Designing a minibinder against a VRR-NUC domain

How does a small helical protein grip a surface crowded with charge? On this VRR-NUC domain-containing protein from Spirochaetales, the largely helical site mixes a few nonpolar side chains with many glutamates and arginines, which are costly to take out of water without a suitable partner.

Target sequence: MNALRDVPESEVVREVKEVIRITGLKLQRINTGSFAIGEGRAKRFVKTAEAGTLDFEGYDNFGRFLAIECKRPVGGRLSDAQAARIGDINRKGGVAFVVISGNEALEKLREAGCI

Starting binder, 83 residues: MSADYDMDAAFEKVRPSLTPAELRFFLLARLIRKARSRERREYYYDLLRRVARENPISEVIRRIVRKGLKAARARRRAREAAQ

In silico complex, binder last:
Amino acid sequence: MNALRDVPESEVVREVKEVIRITGLKLQRINTGSFAIGEGRAKRFVKTAEAGTLDFEGYDNFGRFLAIECKRPVGGRLSDAQAARIGDINRKGGVAFVVISGNEALEKLREAGCI
Amino acid sequence: MSADYDMDAAFEKVRPSLTPAELRFFLLARLIRKARSRERREYYYDLLRRVARENPISEVIRRIVRKGLKAARARRRAREAAQ
């Protein structure tokens, strides 16, 4: 399985975007980092999303909350906040999971009945 | 026609009639096109061939994917030749 060797997380994200496009699911890519406003001593950082927010969040065709986190196949790790959010979503009747490929995303969506 | 073929436009015309297996078949074609390494492309090609062996895949979507992947190969080769 040489294709599962180290690829950047950004490639996994691009693959999941393709899955979302072809399935038509209502998921939005979430910017989970921060960015600077201003220059020099006036510089400020704006948090773009709550800690633990996953890369893609939205709902499935039945209105269940749906969230997908992308990780690189080699060495990718969930933060404690991400792991807690995934657990909380699943416990409350939503669907949340981590993937290392677009193919895995499609498989998990089908298994959960989201498509 | 080859390098200019628009696989996505063709897919949209037939999307309502596709089975789950045919949708997976098309997804794998898109992943092959987007892959940044030979190794990742080969992995998805292997999966694509497996889906086609194990499921009925209509000639319509097979032709769309074949033409689309040929176009993607031609575009990739042109980019590499220009570097």
């Amino acid at each position: 399985m040489n294709a599962l060797r180290d690829v950047p997380e950004s490639e996994v994200v691009r693959e999941v975007k393709e899955v979302i496009r072809i399935t038509g699911l209502k998921l939005q890519r979430i910017n989970t980092g921060s960015f600077a406003i201003g220059e020099g001593r006036a510089k400020r950082f704006v948090k773009t999303a709550e800690a633990g927010t996953l890369d893609f969040e939205g709902y499935d065709n039945f209105g269940r909350f749906l969230a997908i986190e992308c990780k690189r196949p080699v060495g990718g790790r969930l933060s404690d906040a991400q792991a807690a959010r995934i657990g909380d979503i699943n416990r409350k009747g939503g669907v949340a999971f981590v993937v290392i490929s677009g193919n895995e995303a499609l498989e998990k969506l089908r298994e959960a009945g989201c498509i | 026609m080859s390098a200019d073929y628009d696989m996505d436009a063709a897919f949209e015309k037939v999307r309502p009639s596709l089975t789950p297996a045919e949708l997976r078949f098309f997804l794998l074609a898109r992943l092959i096109r987007k892959a940044r390494s030979r190794e990742r492309r080969e992995y998805y090609y292997d999966l694509l061939r497996r889906v086609a062996r194990e499921n009925p895949i209509s000639e319509v979507i097979r032709r769309i994917v074949r033409k689309g992947l040929k176009a993607a190969r031609a575009r990739r080769r042109a980019r590499e030749a220009a570097q």

All structures and binding effects here come from evaluating computer-built interfaces, not from measurement. Mutations are always in the binder, and each design is compared with the template, the best design so far.

1. Glu42, in helix 3, has no steady contact with the target. How does Glu42→Ser fare against the template? Result: About equally, by prediction. Serine makes no steady contact either, and the starting binder remains the template.

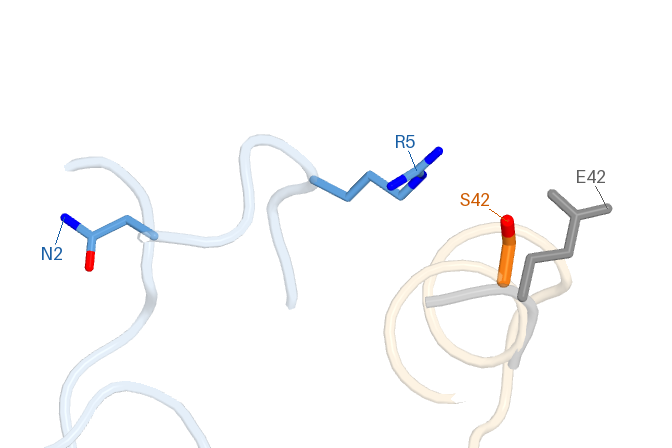
Glu42→Ser with target Asn2 and Arg5, showing the old side chain in gray, the new one in orange and target residues in blue. Dashes in these pictures mark polar contacts in a single prediction; some don't hold up in repeat predictions, and the text doesn't count them.

2. Leu31, in helix 2, rests against target Glu15, Glu18, Gly102 and Asn103, while Leu47, in helix 3, meets target Asn103. How is binding affected by Leu31→Asp with Leu47→Tyr? Result: Very negatively, in the prediction. No reliable complex emerges. Aspartate beside two glutamates probably causes repulsion, though the tyrosine may also contribute.

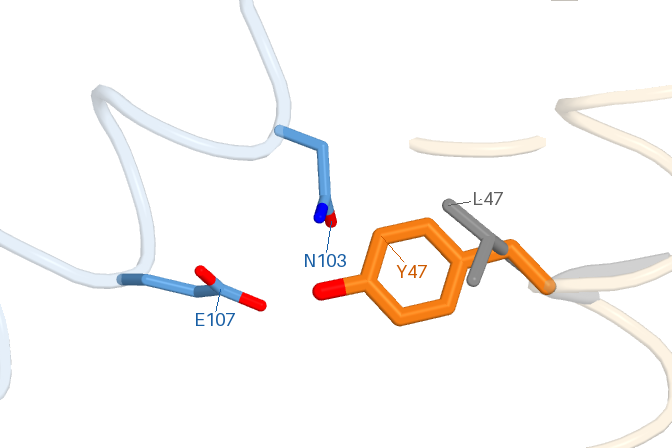
Leu47→Tyr, overlaid on the template's pose, with target Asn103 and Glu107.

3. Arg36, in a loop, touches target Glu11 and Arg14, and its backbone hydrogen-bonds to that glutamate. Which way does affinity move with Arg36→Glu? Result: Predicted affinity moves downward. The binder's placement becomes uncertain. Although glutamate could complement target Arg14, repulsion from target Glu11 may matter more.

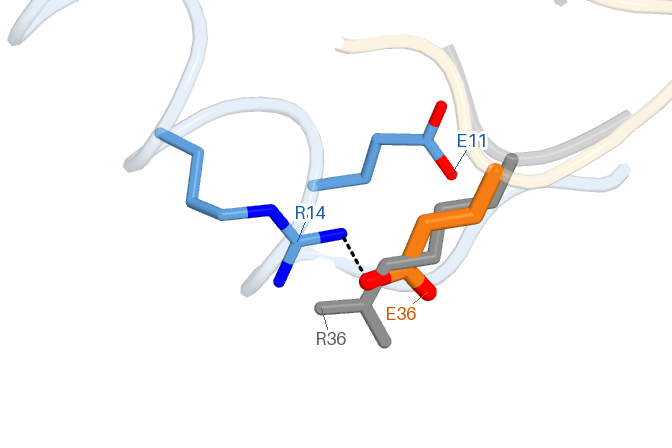
Arg36→Glu with target Glu11 and Arg14.

4. Phe11, in helix 1, grazes target Ile22, and Leu31 lies against target Glu15, Glu18, Gly102 and Asn103. Does Phe11→Leu with Leu31→Tyr make a stronger binder or a weaker one? Result: A much weaker one, as computed. Its contacts cannot be trusted. Tyrosine may be too bulky for position 31, but neither mutation is tested alone.

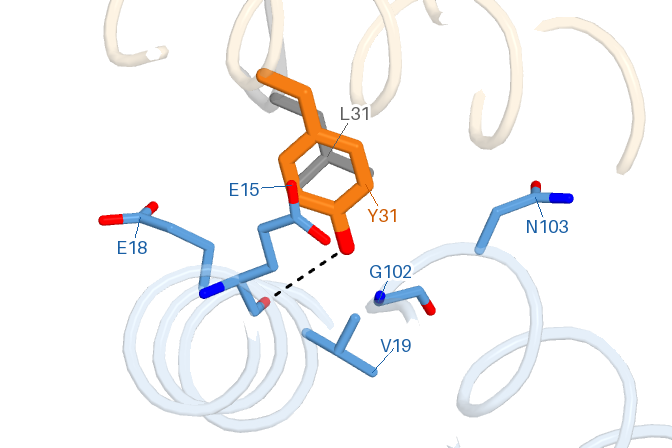
Leu31→Tyr with target Glu15, Glu18, Val19, Gly102 and Asn103.

5. Leu27, in helix 2, nestles among target Glu18, Val19, Ile22 and Leu106. Would Leu27→His count as affinity-maturing? Result: No, it sharply erodes predicted affinity. The binder finds no convincing position, probably because a polar ring suits this mostly nonpolar patch poorly.

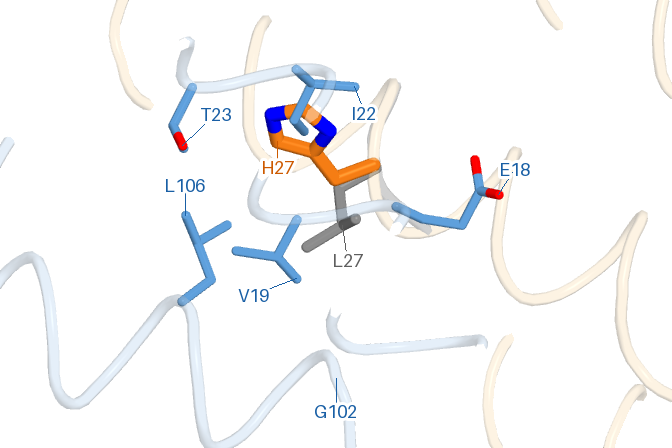
Leu27→His, overlaid on the template's pose, with target Glu18, Val19, Ile22, Thr23, Gly102 and Leu106.

6. How does Leu27→Asn, replacing the same leucine on the same patch, fare against the template? Result: It is predicted to fare far worse. The docking is again unreliable. Asparagine is fairly close to leucine in shape, which suggests that burying a polar group is the problem.

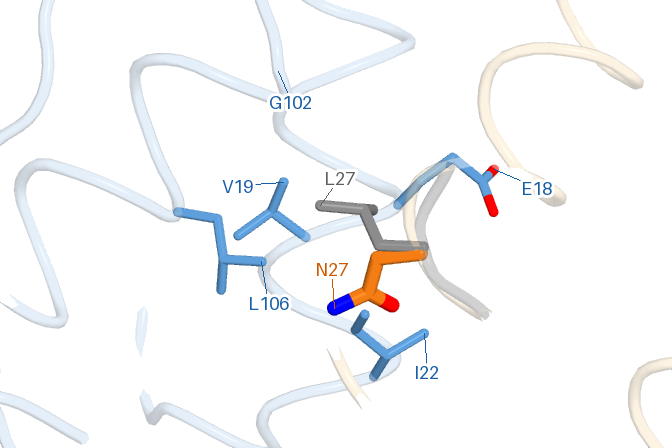
Leu27→Asn, overlaid on the template's pose, with target Glu18, Val19, Ile22, Gly102 and Leu106.

7. Ala35, in the loop, only brushes target Glu11. How is binding affected by Ala35→Gln? Result: Negatively, as modelled. No dependable arrangement appears, and alanine's slight contact does not explain the loss.

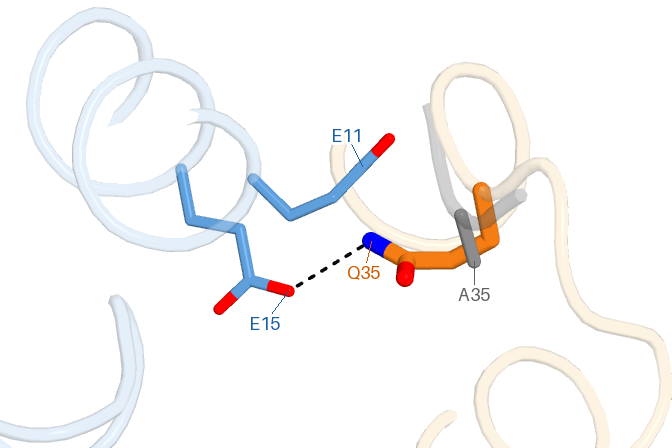
Ala35→Gln with target Glu11 and Glu15.

8. Leu31 contacts target Glu15, Glu18, Gly102 and Asn103. Which way does affinity move with Leu31→Glu alone? Result: Computed affinity drops steeply. The complex is poorly defined. As with aspartate in design 2, the likely cost is lost packing and a negative charge pressed against two others.

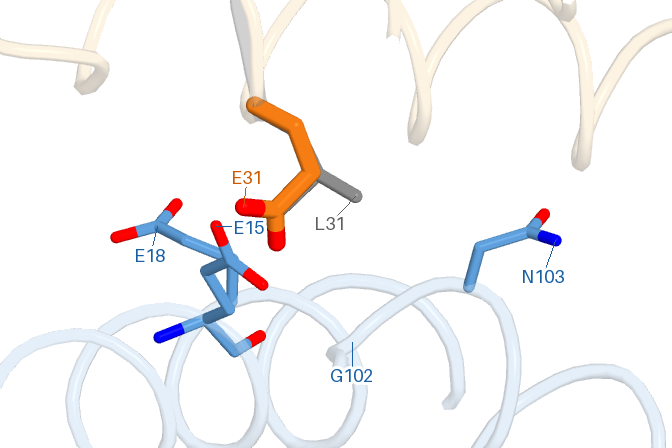
Leu31→Glu, overlaid on the template's pose, with target Glu15, Glu18, Gly102 and Asn103.

9. Arg15, in helix 1, hydrogen-bonds to the backbone of target Arg21 and Ile22 and leans on the latter. Leu27 covers the patch around target Val19. Is Arg15→Ile with Leu27→Tyr a stronger binder or a weaker one? Result: A weaker one, by prediction. Its position is in doubt. Isoleucine's side chain cannot hydrogen-bond and tyrosine may crowd the patch, so either could be responsible.

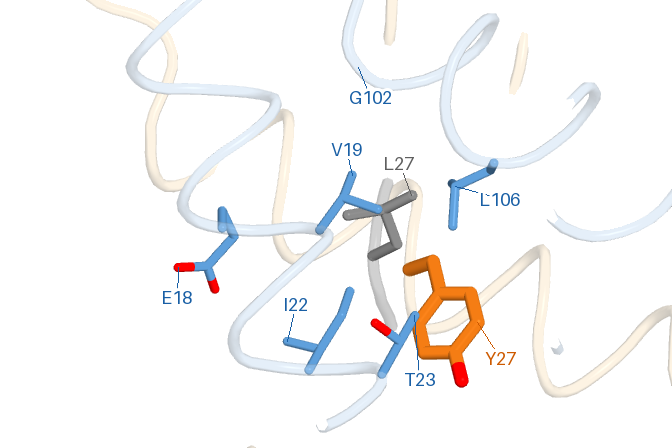
Leu27→Tyr with target Glu18, Val19, Ile22, Thr23, Gly102 and Leu106.

10. Phe11 makes only glancing contact with target Ile22. Would Phe11→Tyr count as affinity-maturing? Result: Yes, it raises predicted affinity, and this design becomes the template. Tyrosine still just grazes target Ile22, while binder Arg15 stops packing against that residue. These contacts do not explain the gain.

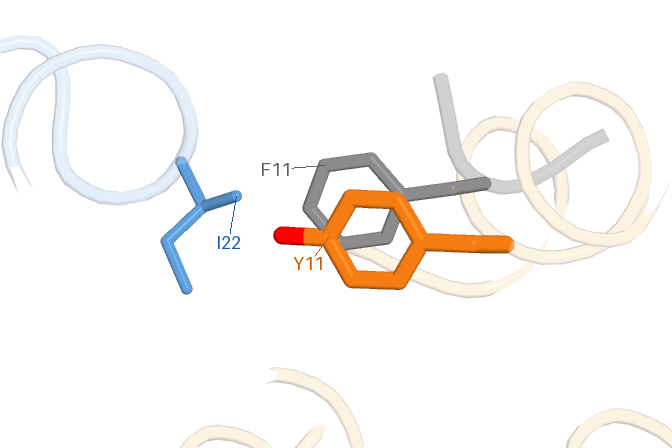
Phe11→Tyr with target Ile22.

11. Leu31 now meets target Glu15, Glu18 and Gly102, and Arg36 still meets target Glu11 and Arg14. How does Leu31→His with Arg36→Asp fare? Result: Far worse, as computed. No credible binding geometry is found. Both mutations resemble earlier losses, with a polar residue at 31 and an acid near target Glu11, but their shares are unknown.

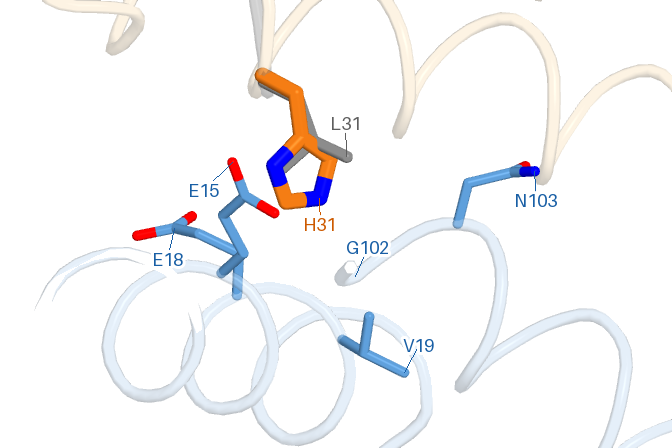
Leu31→His, overlaid on the template's pose, with target Glu15, Glu18, Val19, Gly102 and Asn103.

12. Arg40, in helix 3, touches target Val7, forms a salt bridge with target Glu15 and hydrogen-bonds to the backbone of target Ile100. Ala78, in helix 4, has no steady contact. How is binding affected by Arg40→His with Ala78→Leu? Result: Very positively, in the prediction, and both mutations enter the template. His40 hydrogen-bonds to target Glu11, Leu78 stays off the interface, and the binder shifts. Its Tyr11 and Arg15 gain hydrogen bonds to the backbone of target Ile22 and Thr23, respectively. Binder Arg24 trades packing on target Leu106 for Asn103, while binder Leu28 and Leu31 lose contact with target Asn103 and Gly102, respectively. The new seating may explain the gain, though neither mutation can take sole credit.

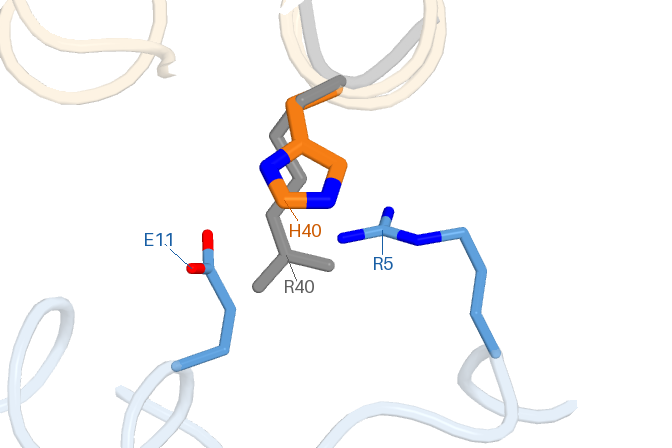
Arg40→His, with the old binder overlaid on the new pose, beside target Arg5 and Glu11.

13. Pro20, in helix 2, touches target Arg110. Which way does affinity move with Pro20→Phe? Result: Upward, as modelled, making this the template. The ring reaches target Leu106, Glu107, Arg110 and Ile115, although binder Leu27 loses contact with target Gly102 and Leu106. Phenylalanine probably helps by covering nonpolar surface beyond proline's reach, including the hydrocarbon stems of charged residues.

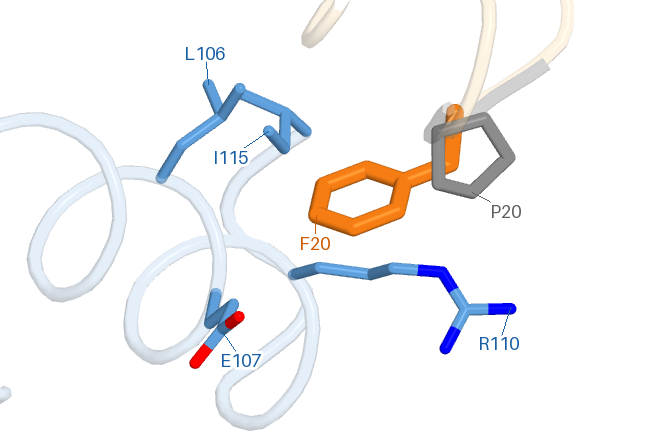
Pro20→Phe with target Leu106, Glu107, Arg110 and Ile115.

14. Ile61, in helix 4, makes no lasting target contact. Does Ile61→Leu give a stronger binder or a weaker one? Result: Neither; it is expected to bind equivalently, and the template stays. Leucine is chemically similar and likewise lies off the interface.

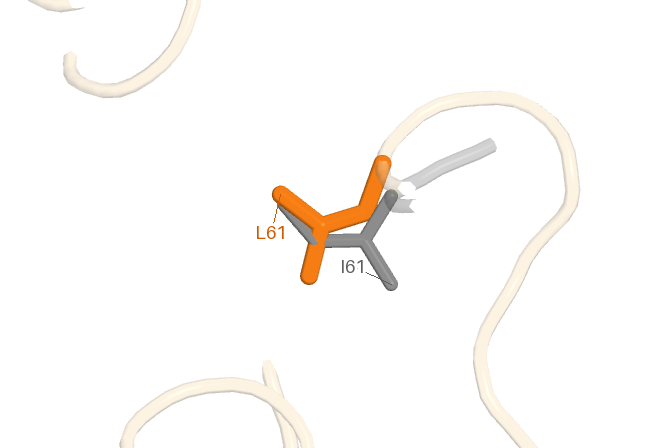
Ile61→Leu, with no target residue close enough to draw.

15. In helix 2, Phe26 rests on target Ile22, and Leu31 on target Glu15 and Glu18. Would Phe26→Val with Leu31→Val mature affinity? Result: No, the pair erodes predicted affinity. Val26 scarcely reaches target Ile22, and Val31 keeps only target Glu15. Binder Arg15 and Phe20 also lose some packing. The shorter side chains probably cover too little surface, despite new contacts from binder Leu27 to target Leu106 and binder Tyr44 to target Arg5.

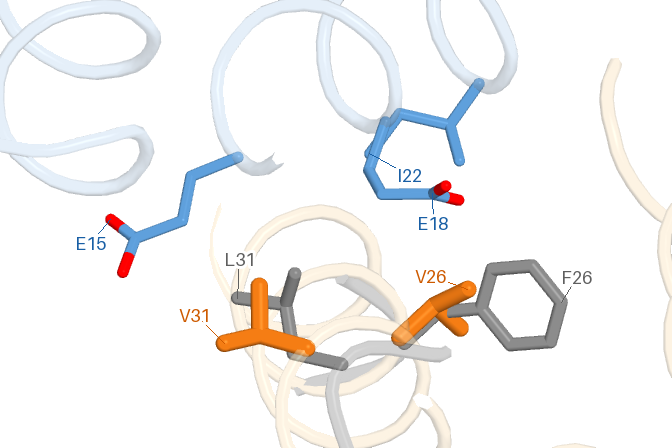
Leu31→Val and Phe26→Val with target Glu15, Glu18 and Ile22.

16. Glu12, in helix 1, has no steady target partner, and His40 now leans on target Glu11. How does Glu12→Gly with His40→Asp fare? Result: About equally, as computed, so the template stands. Gly12 stays out of contact. Asp40 forms a salt bridge with target Arg5 but sits near target Glu11, so attraction and repulsion may cancel.

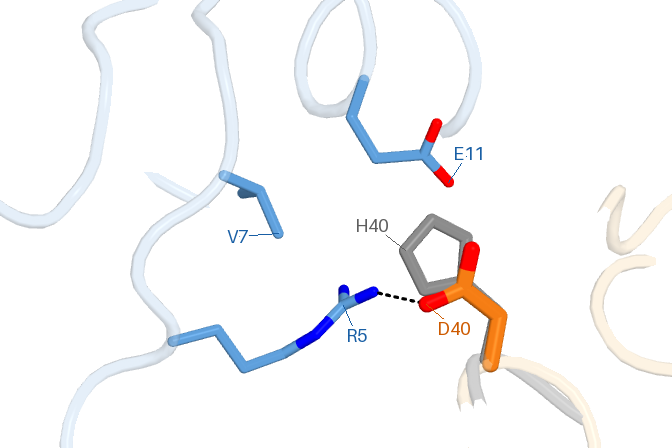
His40→Asp with target Arg5, Val7 and Glu11.

17. Tyr11 lies against target Ile22 and hydrogen-bonds to its backbone. How is binding affected by the reversal Tyr11→Phe? Result: Hardly at all, by prediction, and the template keeps tyrosine. Phenylalanine retains the packing without the hydrogen bond, and binder Arg15 stops packing against target Thr23. Despite design 10, the hydroxyl seems dispensable in this setting.

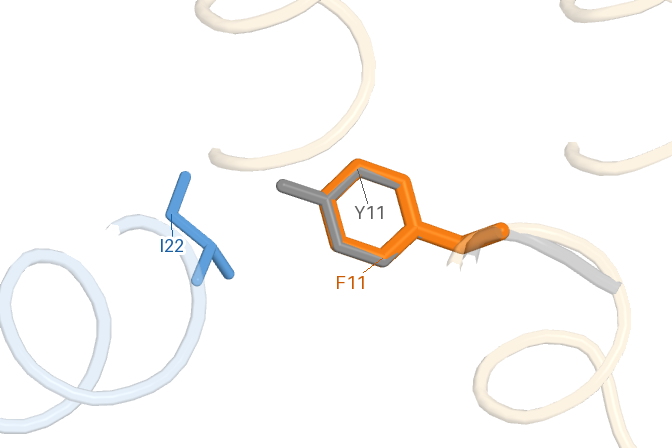
Tyr11→Phe with target Ile22.

18. Leu23, in helix 2, spans target Ile22 and Leu106. Which way does affinity move with Leu23→Phe? Result: Predicted affinity moves downward. Although larger, phenylalanine only skims both residues, suggesting that a flat ring fits here less well than branched leucine.

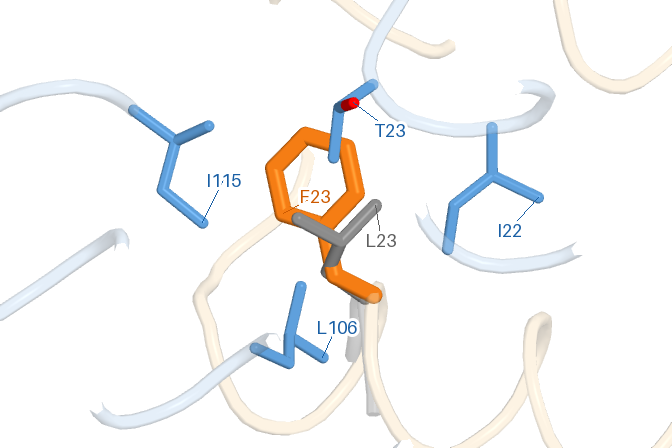
Leu23→Phe with target Ile22, Thr23, Leu106 and Ile115.

The best overall is design 13, carrying Phe11→Tyr, Pro20→Phe, Arg40→His and Ala78→Leu. It is predicted to bind far better than the starting binder, through a confidently modelled interface.

Final sequence: MSADYDMDAAYEKVRPSLTFAELRFFLLARLIRKARSREHREYYYDLLRRVARENPISEVIRRIVRKGLKAARARRRLREAAQ

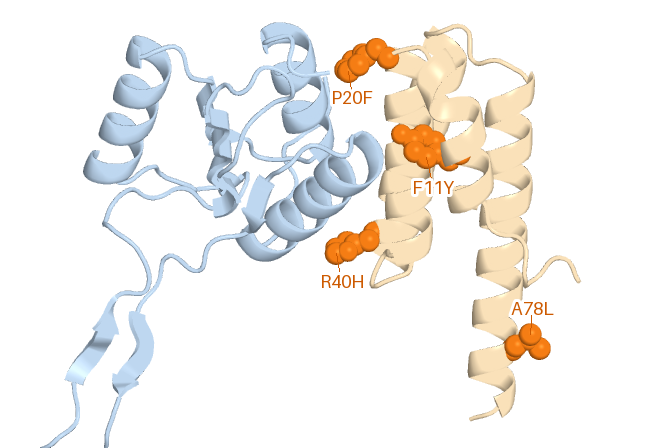
The final complex, with the target pale blue, the binder pale orange and side chains that differ from the start as orange spheres.

What does this target want from a binder? The predictions favor a nonpolar face on helix 2: leucines at 23 and 27 and phenylalanine at 26 around target Ile22, leucine at 31 against target Glu15 and Glu18, and an aromatic ring at 20 reaching target Leu106 and Ile115.

Around that face, the favored design has an aromatic residue at 11 and an arginine at 15 that hydrogen-bonds to the target backbone. Binder Arg30 and Lys34 pair with target Glu18, and binder Tyr44 hydrogen-bonds to target Glu15, though these three positions are untested. Binder Arg36 pairs with target Glu11, while position 40 appears to accept histidine or aspartate.

The predictions argue against polar residues at 27, acids at 31 or 36, glutamine at 35, phenylalanine at 23, and shortening 26 and 31 together.